Q: What surface does this antibody Fv cover?

A: A mostly helical face of a four helix bundle protein from Bacteroidota, where hydrophobic side chains lie among charged and polar ones. All structures and outcomes here are computed, not measured.

Q: Here is the target: MKSELQITKPIADSIVKLCFDVLEFSKLYDQDTSNNPKKIFQCNDDIKEGLNWFIGSETNQEMNKNVRAYKQAVKNTLDVYKNLKISFSNKEKIISTLIDLNQHLTELEKQIK

And the starting binder: VH: QVQLQESGAELVRPGASVKLSCKASGYTFLRYDMNWVKQRPGQGLEWIGNINPYSDKTNYNQKFKDKATLTVDKSSNTAYIQLSSPTSEDSAVYYCTRGDFIIDYWGQGTTLTVSA VL: DIQLTQSPALMSASPGEKVTMTCSASSSLTLIYWYQQKPRSSPKPWIYLYLNLISGVPARFSGSGSGTSYSLTISSMEAEDAATYYCQQLKRYTYTFGGGTKLELK

Predicted structure:
């Protein structure tokens, strides 16, 4: 019998798009490299790694593991942005996009039993 | 305006290590990965690898792991590819390209000729 | 070793004809991109995430995907569309290009 990966393509496509948006919005904020750039670069790397492992999933078991790890990276990134003391126009957009990304990952996790 | 200016054409003998450069301008260099792509005459495209200019973290196509070394100079916004022990199979156009996931800007290419 | 198979390797079309070329990916979760390259020029990004046109790409172009099969379609061939088209796959930090489809004006 099949133990195929079973996810909906629209949810997967949305997760990928939201990841791209987070990365691009974070790159548009660069008026000053002293602005906690180490934490932001690390967050971006963690989000990229989460996506790379997500799209590499070939079984429901791999997907479940990778989605759980990706959600943790998103949560850690969200905490970093929420604790930034500076204000900039993309901050709230990044935060809302991370919340949306986490919601999509959570919905996908429910579909994988 | 984003520009990737590659070094000029190179003619080298087999075995003589060569280093090609790509100077970036018009954007924040540290924010985007830099990729290198090989194209032999009349052939398709091969991704060689990339480098994160902030962390110096690299990813290589397994085919090129022992051939190519990718580095950056953060102070001059310049990316480099060094080719060890070149052979005629390394004769190609080498492109530097910018992008995380989406490769959106390409240099003009550097022609490398390895002749006996 | 991940392979990305493009077909056909070579095709011709007259002005106004519909053109379709295909790209077979390693899995259905693969990130697929398309590039256009004209002779003596660098490749240009054309389509990202298999269906999204890059800004400035004519609306006659479209991308689609189902399972592991992805396609680039030109609804009505124009002379300027003659080029080589490459698909590209990203999986686990590795970018792989297809062998290309050379599209000639008939």
């Amino acid at each position: 019998m099949k133990s195929e990966l079973q996810i909906t393509k629209p949810i997967a496509d949305s997760i990928v798009k939201l990841c791209f948006d987070v990365l691009e919005f974070s790159k548009l904020y660069d008026q000053d490299t002293s602005n906690n750039p180490k934490k932001i670069f690390q967050c971006n790397d963690d989000i990229k790694e989460g996506l790379n492992w997500f799209i590499g999933s070939e079984t429901n078991q791999e997907m479940n593991k990778n989605v759980r790890a990706y959600k943790q990276a998103v949560k850690n990134t969200l905490d970093v942005y929420k604790n930034l003391k500076i204000s900039f126009s993309n901050k709230e957009k990044i935060i809302s996009t991370l919340i949306d990304l986490n919601q999509h990952l959570t919905e996908l996790e429910k579909q994988i039993k | 305006q984003v520009q990737l200016q590659e070094s000029g054409a190179e003619l080298v003998r087999p075995g003589a290590s060569v280093k090609l450069s790509c100077k970036a301008s018009g954007y924040t260099f540290l924010r985007y990965d830099m990729n290198w792509v090989k194209q032999r005459p009349g052939q398709g495209l091969e991704w060689i690898g990339n480098i994160n200019p902030y962390s110096d973290k690299t990813n290589y196509n397994q085919k090129f792991k022992d051939k190519a070394t990718l580095t950056v100079d953060k102070s001059s916004n310049t990316a480099y590819i060094q080719l060890s022990s070149p052979t005629s199979e390394d004769s190609a156009v080498y492109y530097c390209t910018r992008g995380d996931f989406i490769i959106d800007y390409w240099g003009q290419g550097t022609t490398l000729t390895v002749s006996a | 070793d991940i392979q990305l198979t493009q077909s056909p390797a070579l095709m011709s079309a007259s002005p106004g004809e519909k053109v379709t070329m295909t790209c077979s990916a390693s899995s259905s979760l693969t990130l697929i991109y398309w590039y256009q390259q004209k002779p003596r020029s660098s490749p240009k990004p054309w389509i990202y995430l298999y269906l999204n046109l890059i800004s400035g790409v004519p609306a006659r172009f479209s991308g689609s995907g189902s399972g592991t099969s992805y396609s680039l379609t030109i609804s009505s061939m124009e002379a300027e569309d003659a080029a080589t088209y490459y698909c590209q796959q990203l999986k686990r930090y590795t970018y792989t290009f297809g062998g290309g489809t050379k599209l000639e004006l008939k």

How are residues named?

A: Binder residues carry HC or LC, for heavy or light chain, and are numbered sequentially along each. Unprefixed residues are the target's.

Q: What does HC Tyr54 to Phe do?

A: This CDR-H2 tyrosine rests against Phe41. The modelled interface is about as good after the mutation, so the start remains the running best. Phenylalanine also reaches Lys38 and Gln42, and the hydroxyl seems dispensable.

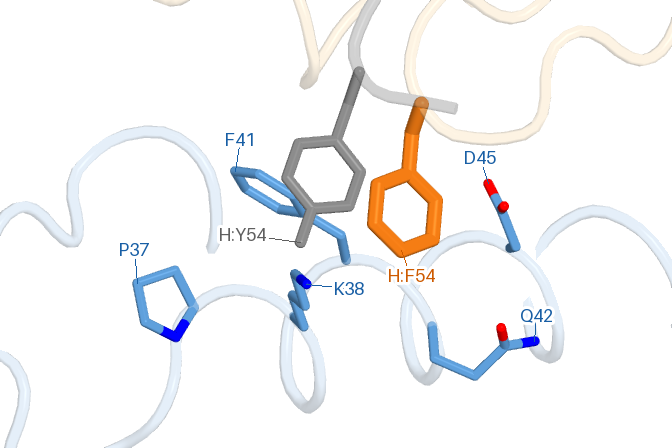
HC Tyr54 (gray) to Phe (orange), with target Lys38, Phe41 and Gln42 (blue). Throughout, dashed lines are the polar contacts of just the one model drawn; the description keeps to bonds found in a majority of the models.

Q: And HC Asp100 to Asn with LC Lys91 to Val?

A: The aspartate forms salt bridges with Lys27 and Lys48; the lysine meets Gly56 and pairs with Glu58. This is a poorer predicted binder and is dropped. Both replacements merely graze the target, and either could be responsible.

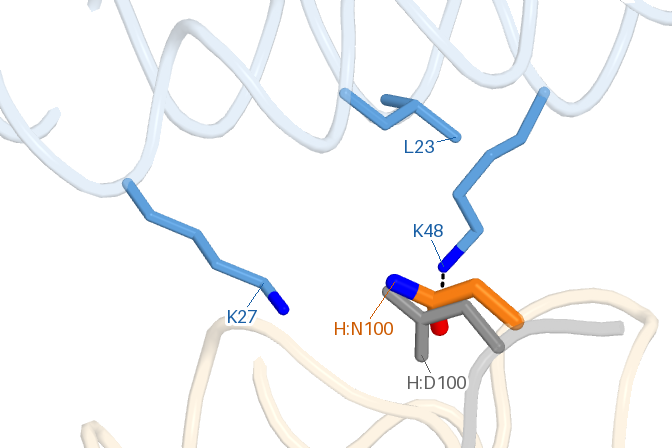
HC Asp100 to Asn, with Lys27 and Lys48.

Q: LC Tyr33 to Phe?

A: The CDR-L1 tyrosine only brushes Phe20. The prediction holds level, and tyrosine stays. Phenylalanine makes no lasting contact, suggesting a peripheral position.

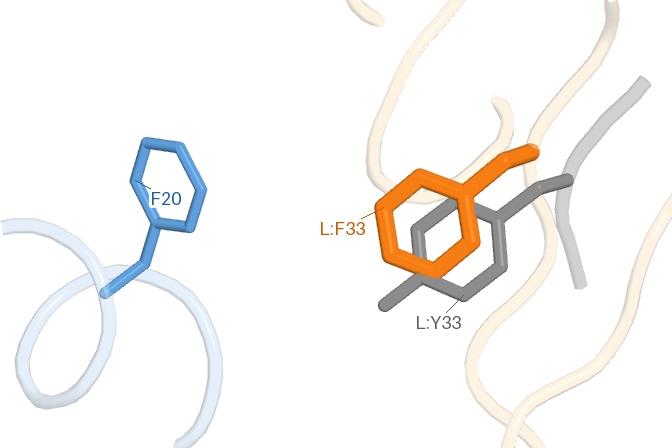
LC Tyr33 to Phe, with Phe20.

Q: What about HC Tyr54 to Phe with LC Tyr93 to His?

A: The tyrosines touch Phe41 and Asn52, respectively. The modelled interface improves, making this the running best. Histidine keeps a backbone hydrogen bond to Asn52, adds a hydrogen bond to Glu49 and contacts Trp53. Since the phenylalanine alone changes little, histidine probably drives the gain.

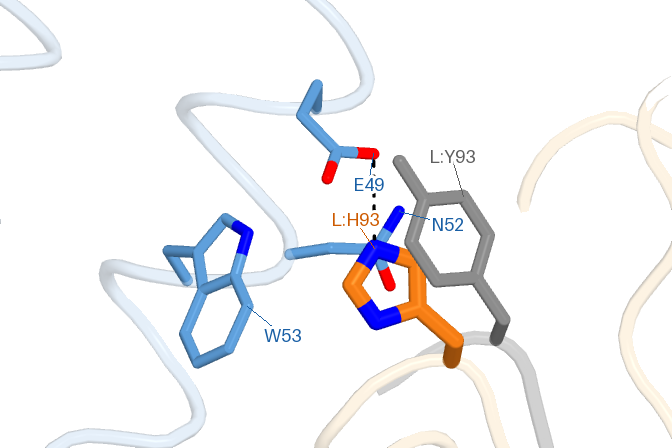
LC Tyr93 to His, with Glu49, Asn52 and Trp53.

Q: HC Phe54 to Met with HC Ile102 to Val?

A: The ring lies against Lys38, Phe41 and Gln42, the isoleucine against Phe20. A weaker binder is expected, so neither is kept. Valine still reaches Phe20, but methionine retains only Phe41, so losing the broad ring may be the cost.

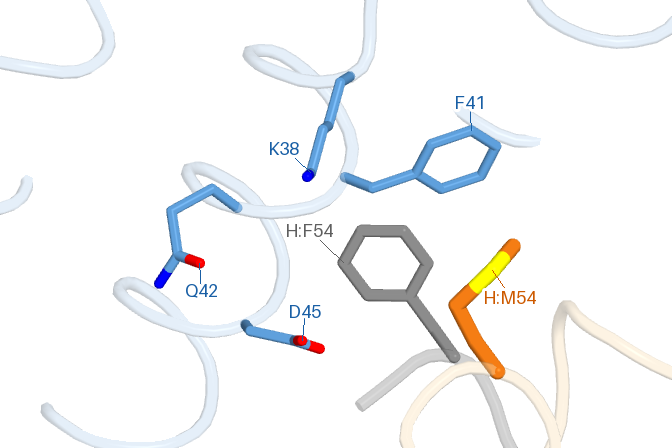
HC Phe54 to Met, with Lys38, Phe41 and Gln42.

Q: HC Thr28 to Arg with HC Ile102 to Glu?

A: Threonine hydrogen-bonds to Asp30, and isoleucine touches Phe20. The modelled interface deteriorates, and both mutations are dropped. Arginine pairs with Asp30, but HC Arg31 loses its own bridge there, and glutamate finds no stable partner. Competing arginines or a charge near hydrophobic Phe20 could explain it.

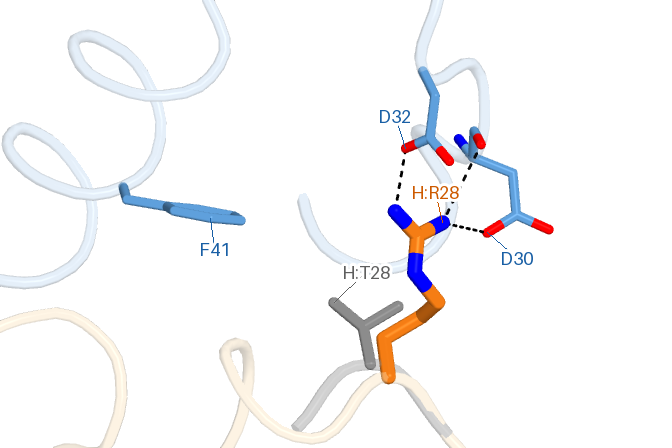
HC Thr28 to Arg, with Asp30 and Phe41.

Q: How does LC Leu90 to Tyr fare?

A: This CDR-L3 leucine scarcely reaches Asn52 and Ile55. The variant is a better predicted binder and becomes the running best. The longer tyrosine hydrogen-bonds to Asn52, plausibly supplying a polar partner that leucine cannot.

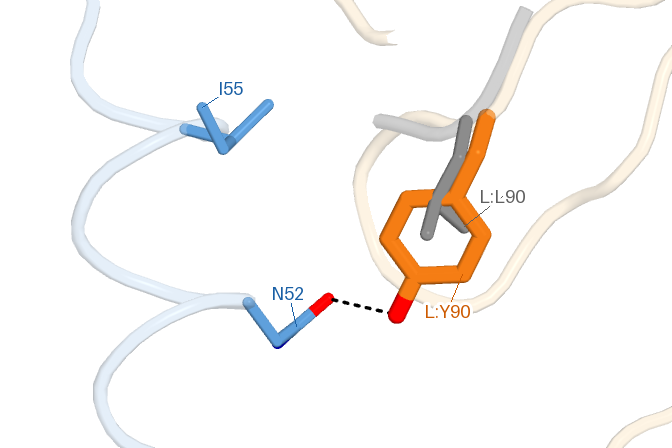
LC Leu90 to Tyr, with Asn52 and Ile55.

Q: HC Arg31 to Lys with HC Phe101 to Arg?

A: The arginine bonds to Ser26, pairs with Asp30 and lies along Lys27 and Phe41. The CDR-H3 phenylalanine sits against Phe20, Lys48 and Leu51. This trial gives a far poorer predicted binder, which is discarded. It cannot be placed reliably, so its contacts are unknown. Lysine may fail to sustain arginine's bonding network, or the new arginine may suit a hydrophobic patch beside Lys48 badly.

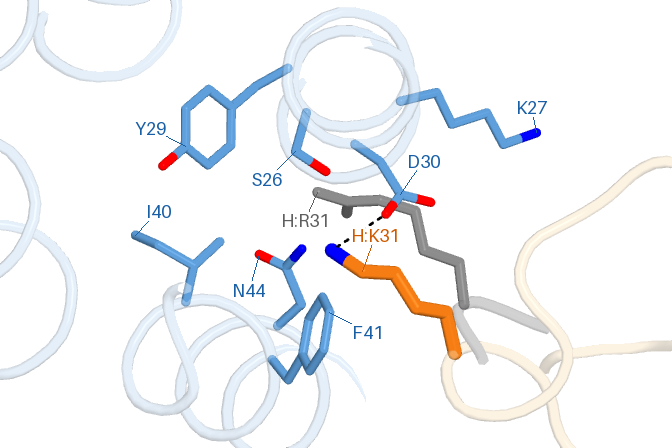
HC Arg31 to Lys, with Ser26, Asp30 and Phe41.

Q: LC Arg92 to Lys with LC His93 to Leu?

A: Arginine bonds to the Gly56 backbone and pairs with Glu58; histidine bonds to Glu49 and Asn52. The modelled interface deteriorates, so the running best stands. The salt bridge survives, but those side-chain hydrogen bonds vanish, a likely cause.

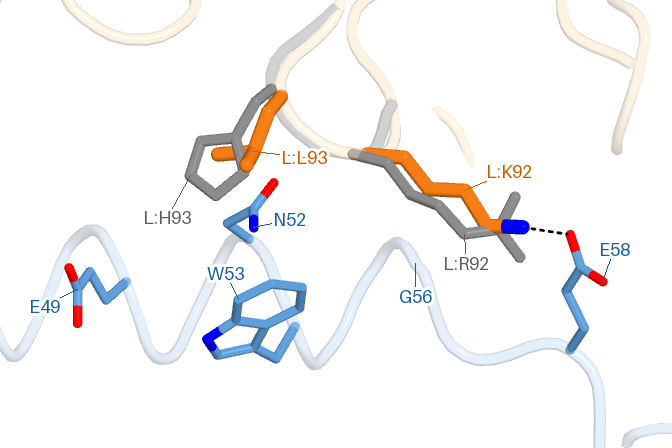
LC Arg92 to Lys and LC His93 to Leu, with Glu49, Asn52, Gly56 and Glu58.

Q: HC Ile102 to Gly with LC Ile54 to Ala?

A: In the running best, neither isoleucine touches the target consistently. The result is expected to be a stronger binder, and both mutations carry forward. The smaller residues make no lasting contact either, though HC Phe101 and LC Tyr90 now lean on Asn52, and the HC Arg31 backbone bonds to Asn44. Less bulk may let the loops settle, but direct contacts do not explain the gain.

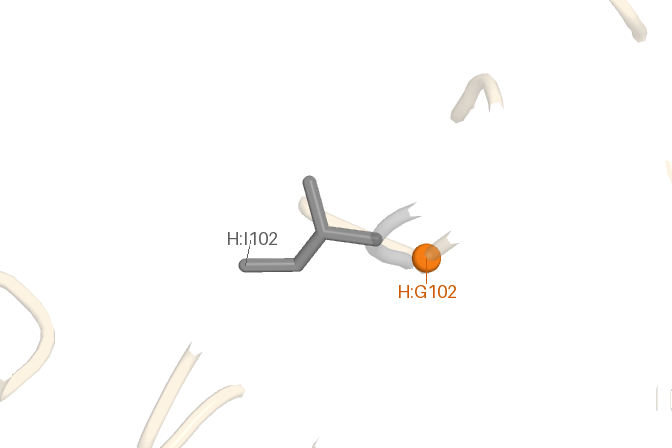
HC Ile102 to Gly, with no target residue close enough to draw.

Q: HC Leu30 to Ile with LC Leu49 to Phe?

A: The first touches Phe41, the second Val16 and Phe20. Predicted binding is much the same, and both leucines stay. The replacements preserve those hydrophobic contacts, probably what counts here, while the ring also reaches Asp13.

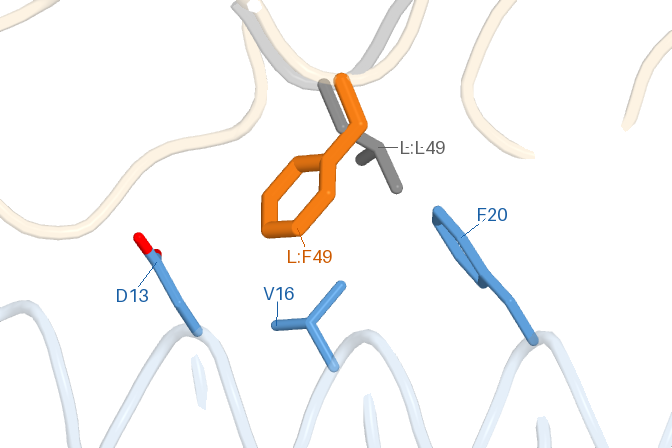
LC Leu49 to Phe, with Asp13, Val16 and Phe20.

Q: HC Leu30 to Val with HC Tyr32 to Ser?

A: Leucine meets Phe41, and tyrosine hydrogen-bonds to Lys27. The prediction hardly moves, leaving the running best in place. Valine keeps Phe41 while serine only skims Lys48, so the Lys27 bond appears expendable.

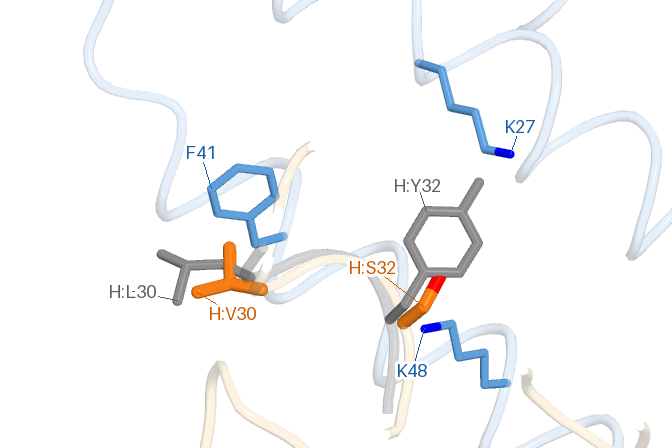
HC Tyr32 to Ser and HC Leu30 to Val, with Lys27, Phe41 and Lys48.

Q: HC Phe54 to Ser with LC Lys91 to Thr?

A: The ring covers Lys38, Phe41 and Gln42; the lysine now bonds to the Ile55 backbone and touches Gly56. A weaker binder is predicted, and the pair is dropped. Serine bonds to Asp45 but gives up the ring's packing, while threonine hardly reaches the target. Either loss could matter.

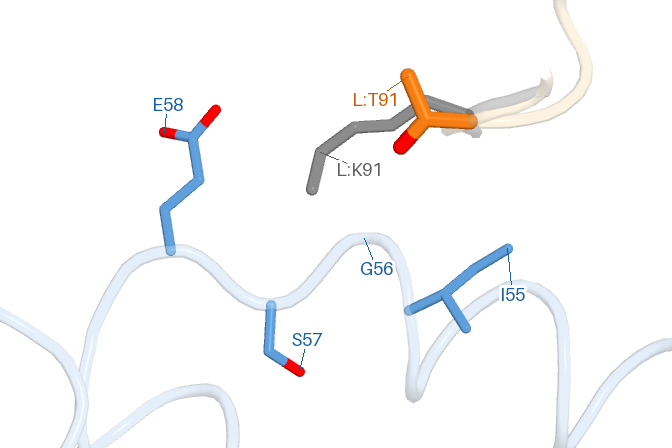
LC Lys91 to Thr, with Ile55 and Gly56.

Q: HC Tyr32 to Glu with HC Asp100 to Ile?

A: Tyrosine bonds to Lys27, and aspartate pairs with Lys48. The modelled interface comes out about even, so neither mutation is kept. Glutamate forms a salt bridge with Lys27, and isoleucine nestles against Phe20, Leu23 and Lys48, perhaps an equal trade.

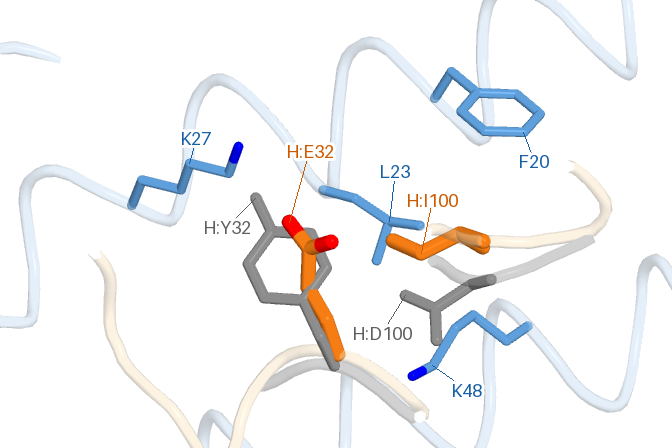
HC Asp100 to Ile and HC Tyr32 to Glu, with Phe20, Leu23, Lys27 and Lys48.

Q: LC Thr30 to Leu with LC Arg92 to Tyr?

A: Threonine grazes Ile55, while arginine engages Gly56 and Glu58. This poorer predicted binder is set aside. Leucine makes no lasting contact, and tyrosine holds Gly56 but cannot form the Glu58 salt bridge, which may explain the decline.

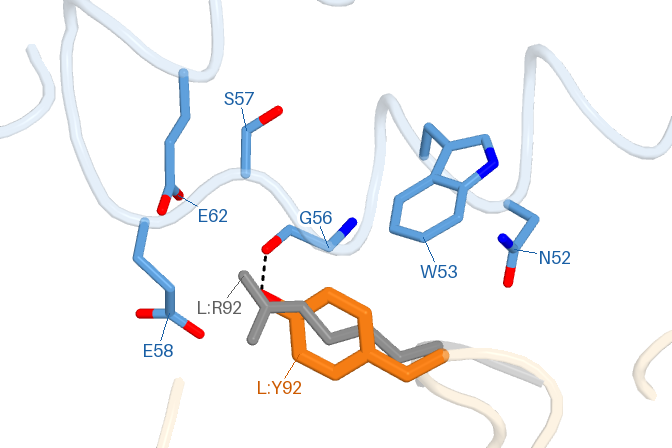
LC Arg92 to Tyr, with Gly56 and Glu58.

Q: What about HC Asp100 to Ser?

A: The aspartate pairs with Lys48. Expected binding is essentially unchanged, and aspartate stays. Serine hydrogen-bonds to the same lysine, suggesting that a charge is unnecessary here.

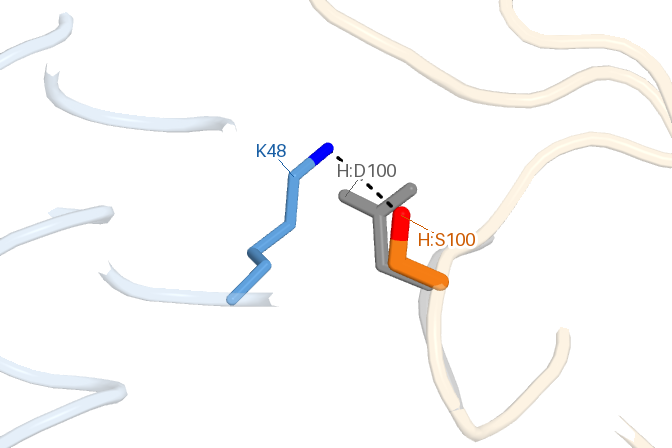
HC Asp100 to Ser, with Lys48.

Q: And HC Tyr32 to Trp?

A: Tyrosine lies along Lys27 and bonds to it. The prediction is similar, so the running best stands. Tryptophan keeps the packing without the hydrogen bond, which again seems to matter little.

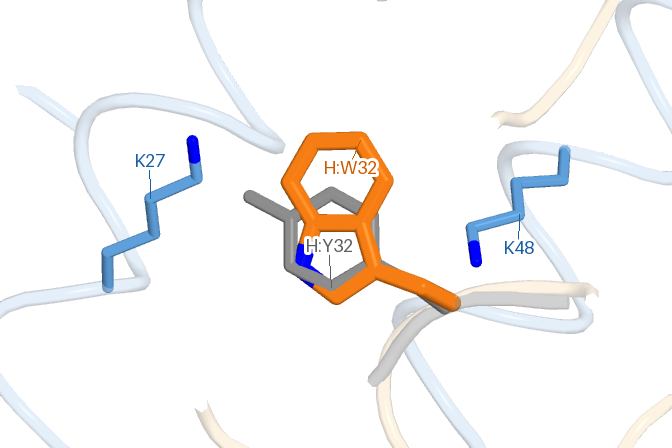
HC Tyr32 to Trp, with Lys27 and Lys48.

Q: Which design is best overall?

A: This one: VH: QVQLQESGAELVRPGASVKLSCKASGYTFLRYDMNWVKQRPGQGLEWIGNINPFSDKTNYNQKFKDKATLTVDKSSNTAYIQLSSPTSEDSAVYYCTRGDFGIDYWGQGTTLTVSA VL: DIQLTQSPALMSASPGEKVTMTCSASSSLTLIYWYQQKPRSSPKPWIYLYLNLASGVPARFSGSGSGTSYSLTISSMEAEDAATYYCQQYKRHTYTFGGGTKLELK

It carries HC Tyr54 to Phe, HC Ile102 to Gly, LC Ile54 to Ala, LC Leu90 to Tyr and LC Tyr93 to His. It is a far better predicted binder than the start, with a confidently modelled interface.

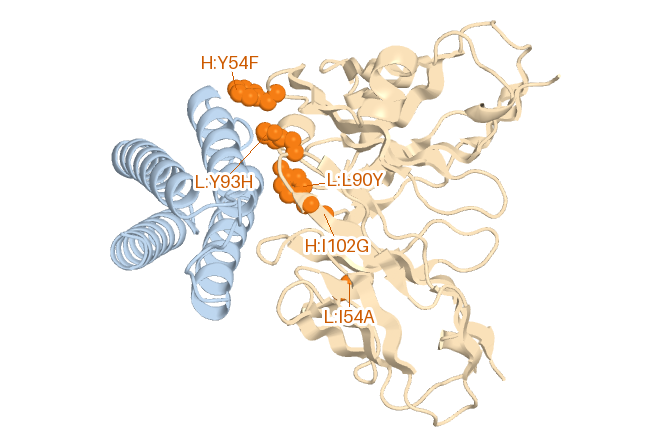
The final complex, target pale blue and binder pale orange, with mutated side chains as orange spheres.

Q: What does this target want from a binder?

A: The predictions favor hydrogen-bonding side chains around Glu49 and Asn52, supplied by LC His93 and LC Tyr90. They also favor aromatic rings at HC 54 and HC 101, against Phe41 and Phe20, and long basic residues: HC Arg31 by Asp30, and LC Lys91 and LC Arg92 along Ile55 to Glu58. Those aromatic and basic preferences rest on paired mutations, as does the benefit of small residues at HC 102 and LC 54.

HC 30 and LC 49 accept the other hydrophobic residues tried, and HC 32 and HC 100 tolerate varied chemistry. The predictions argue against stripping CDR-L3 of its polar contacts, giving up either ring, or adding charge beside Phe20.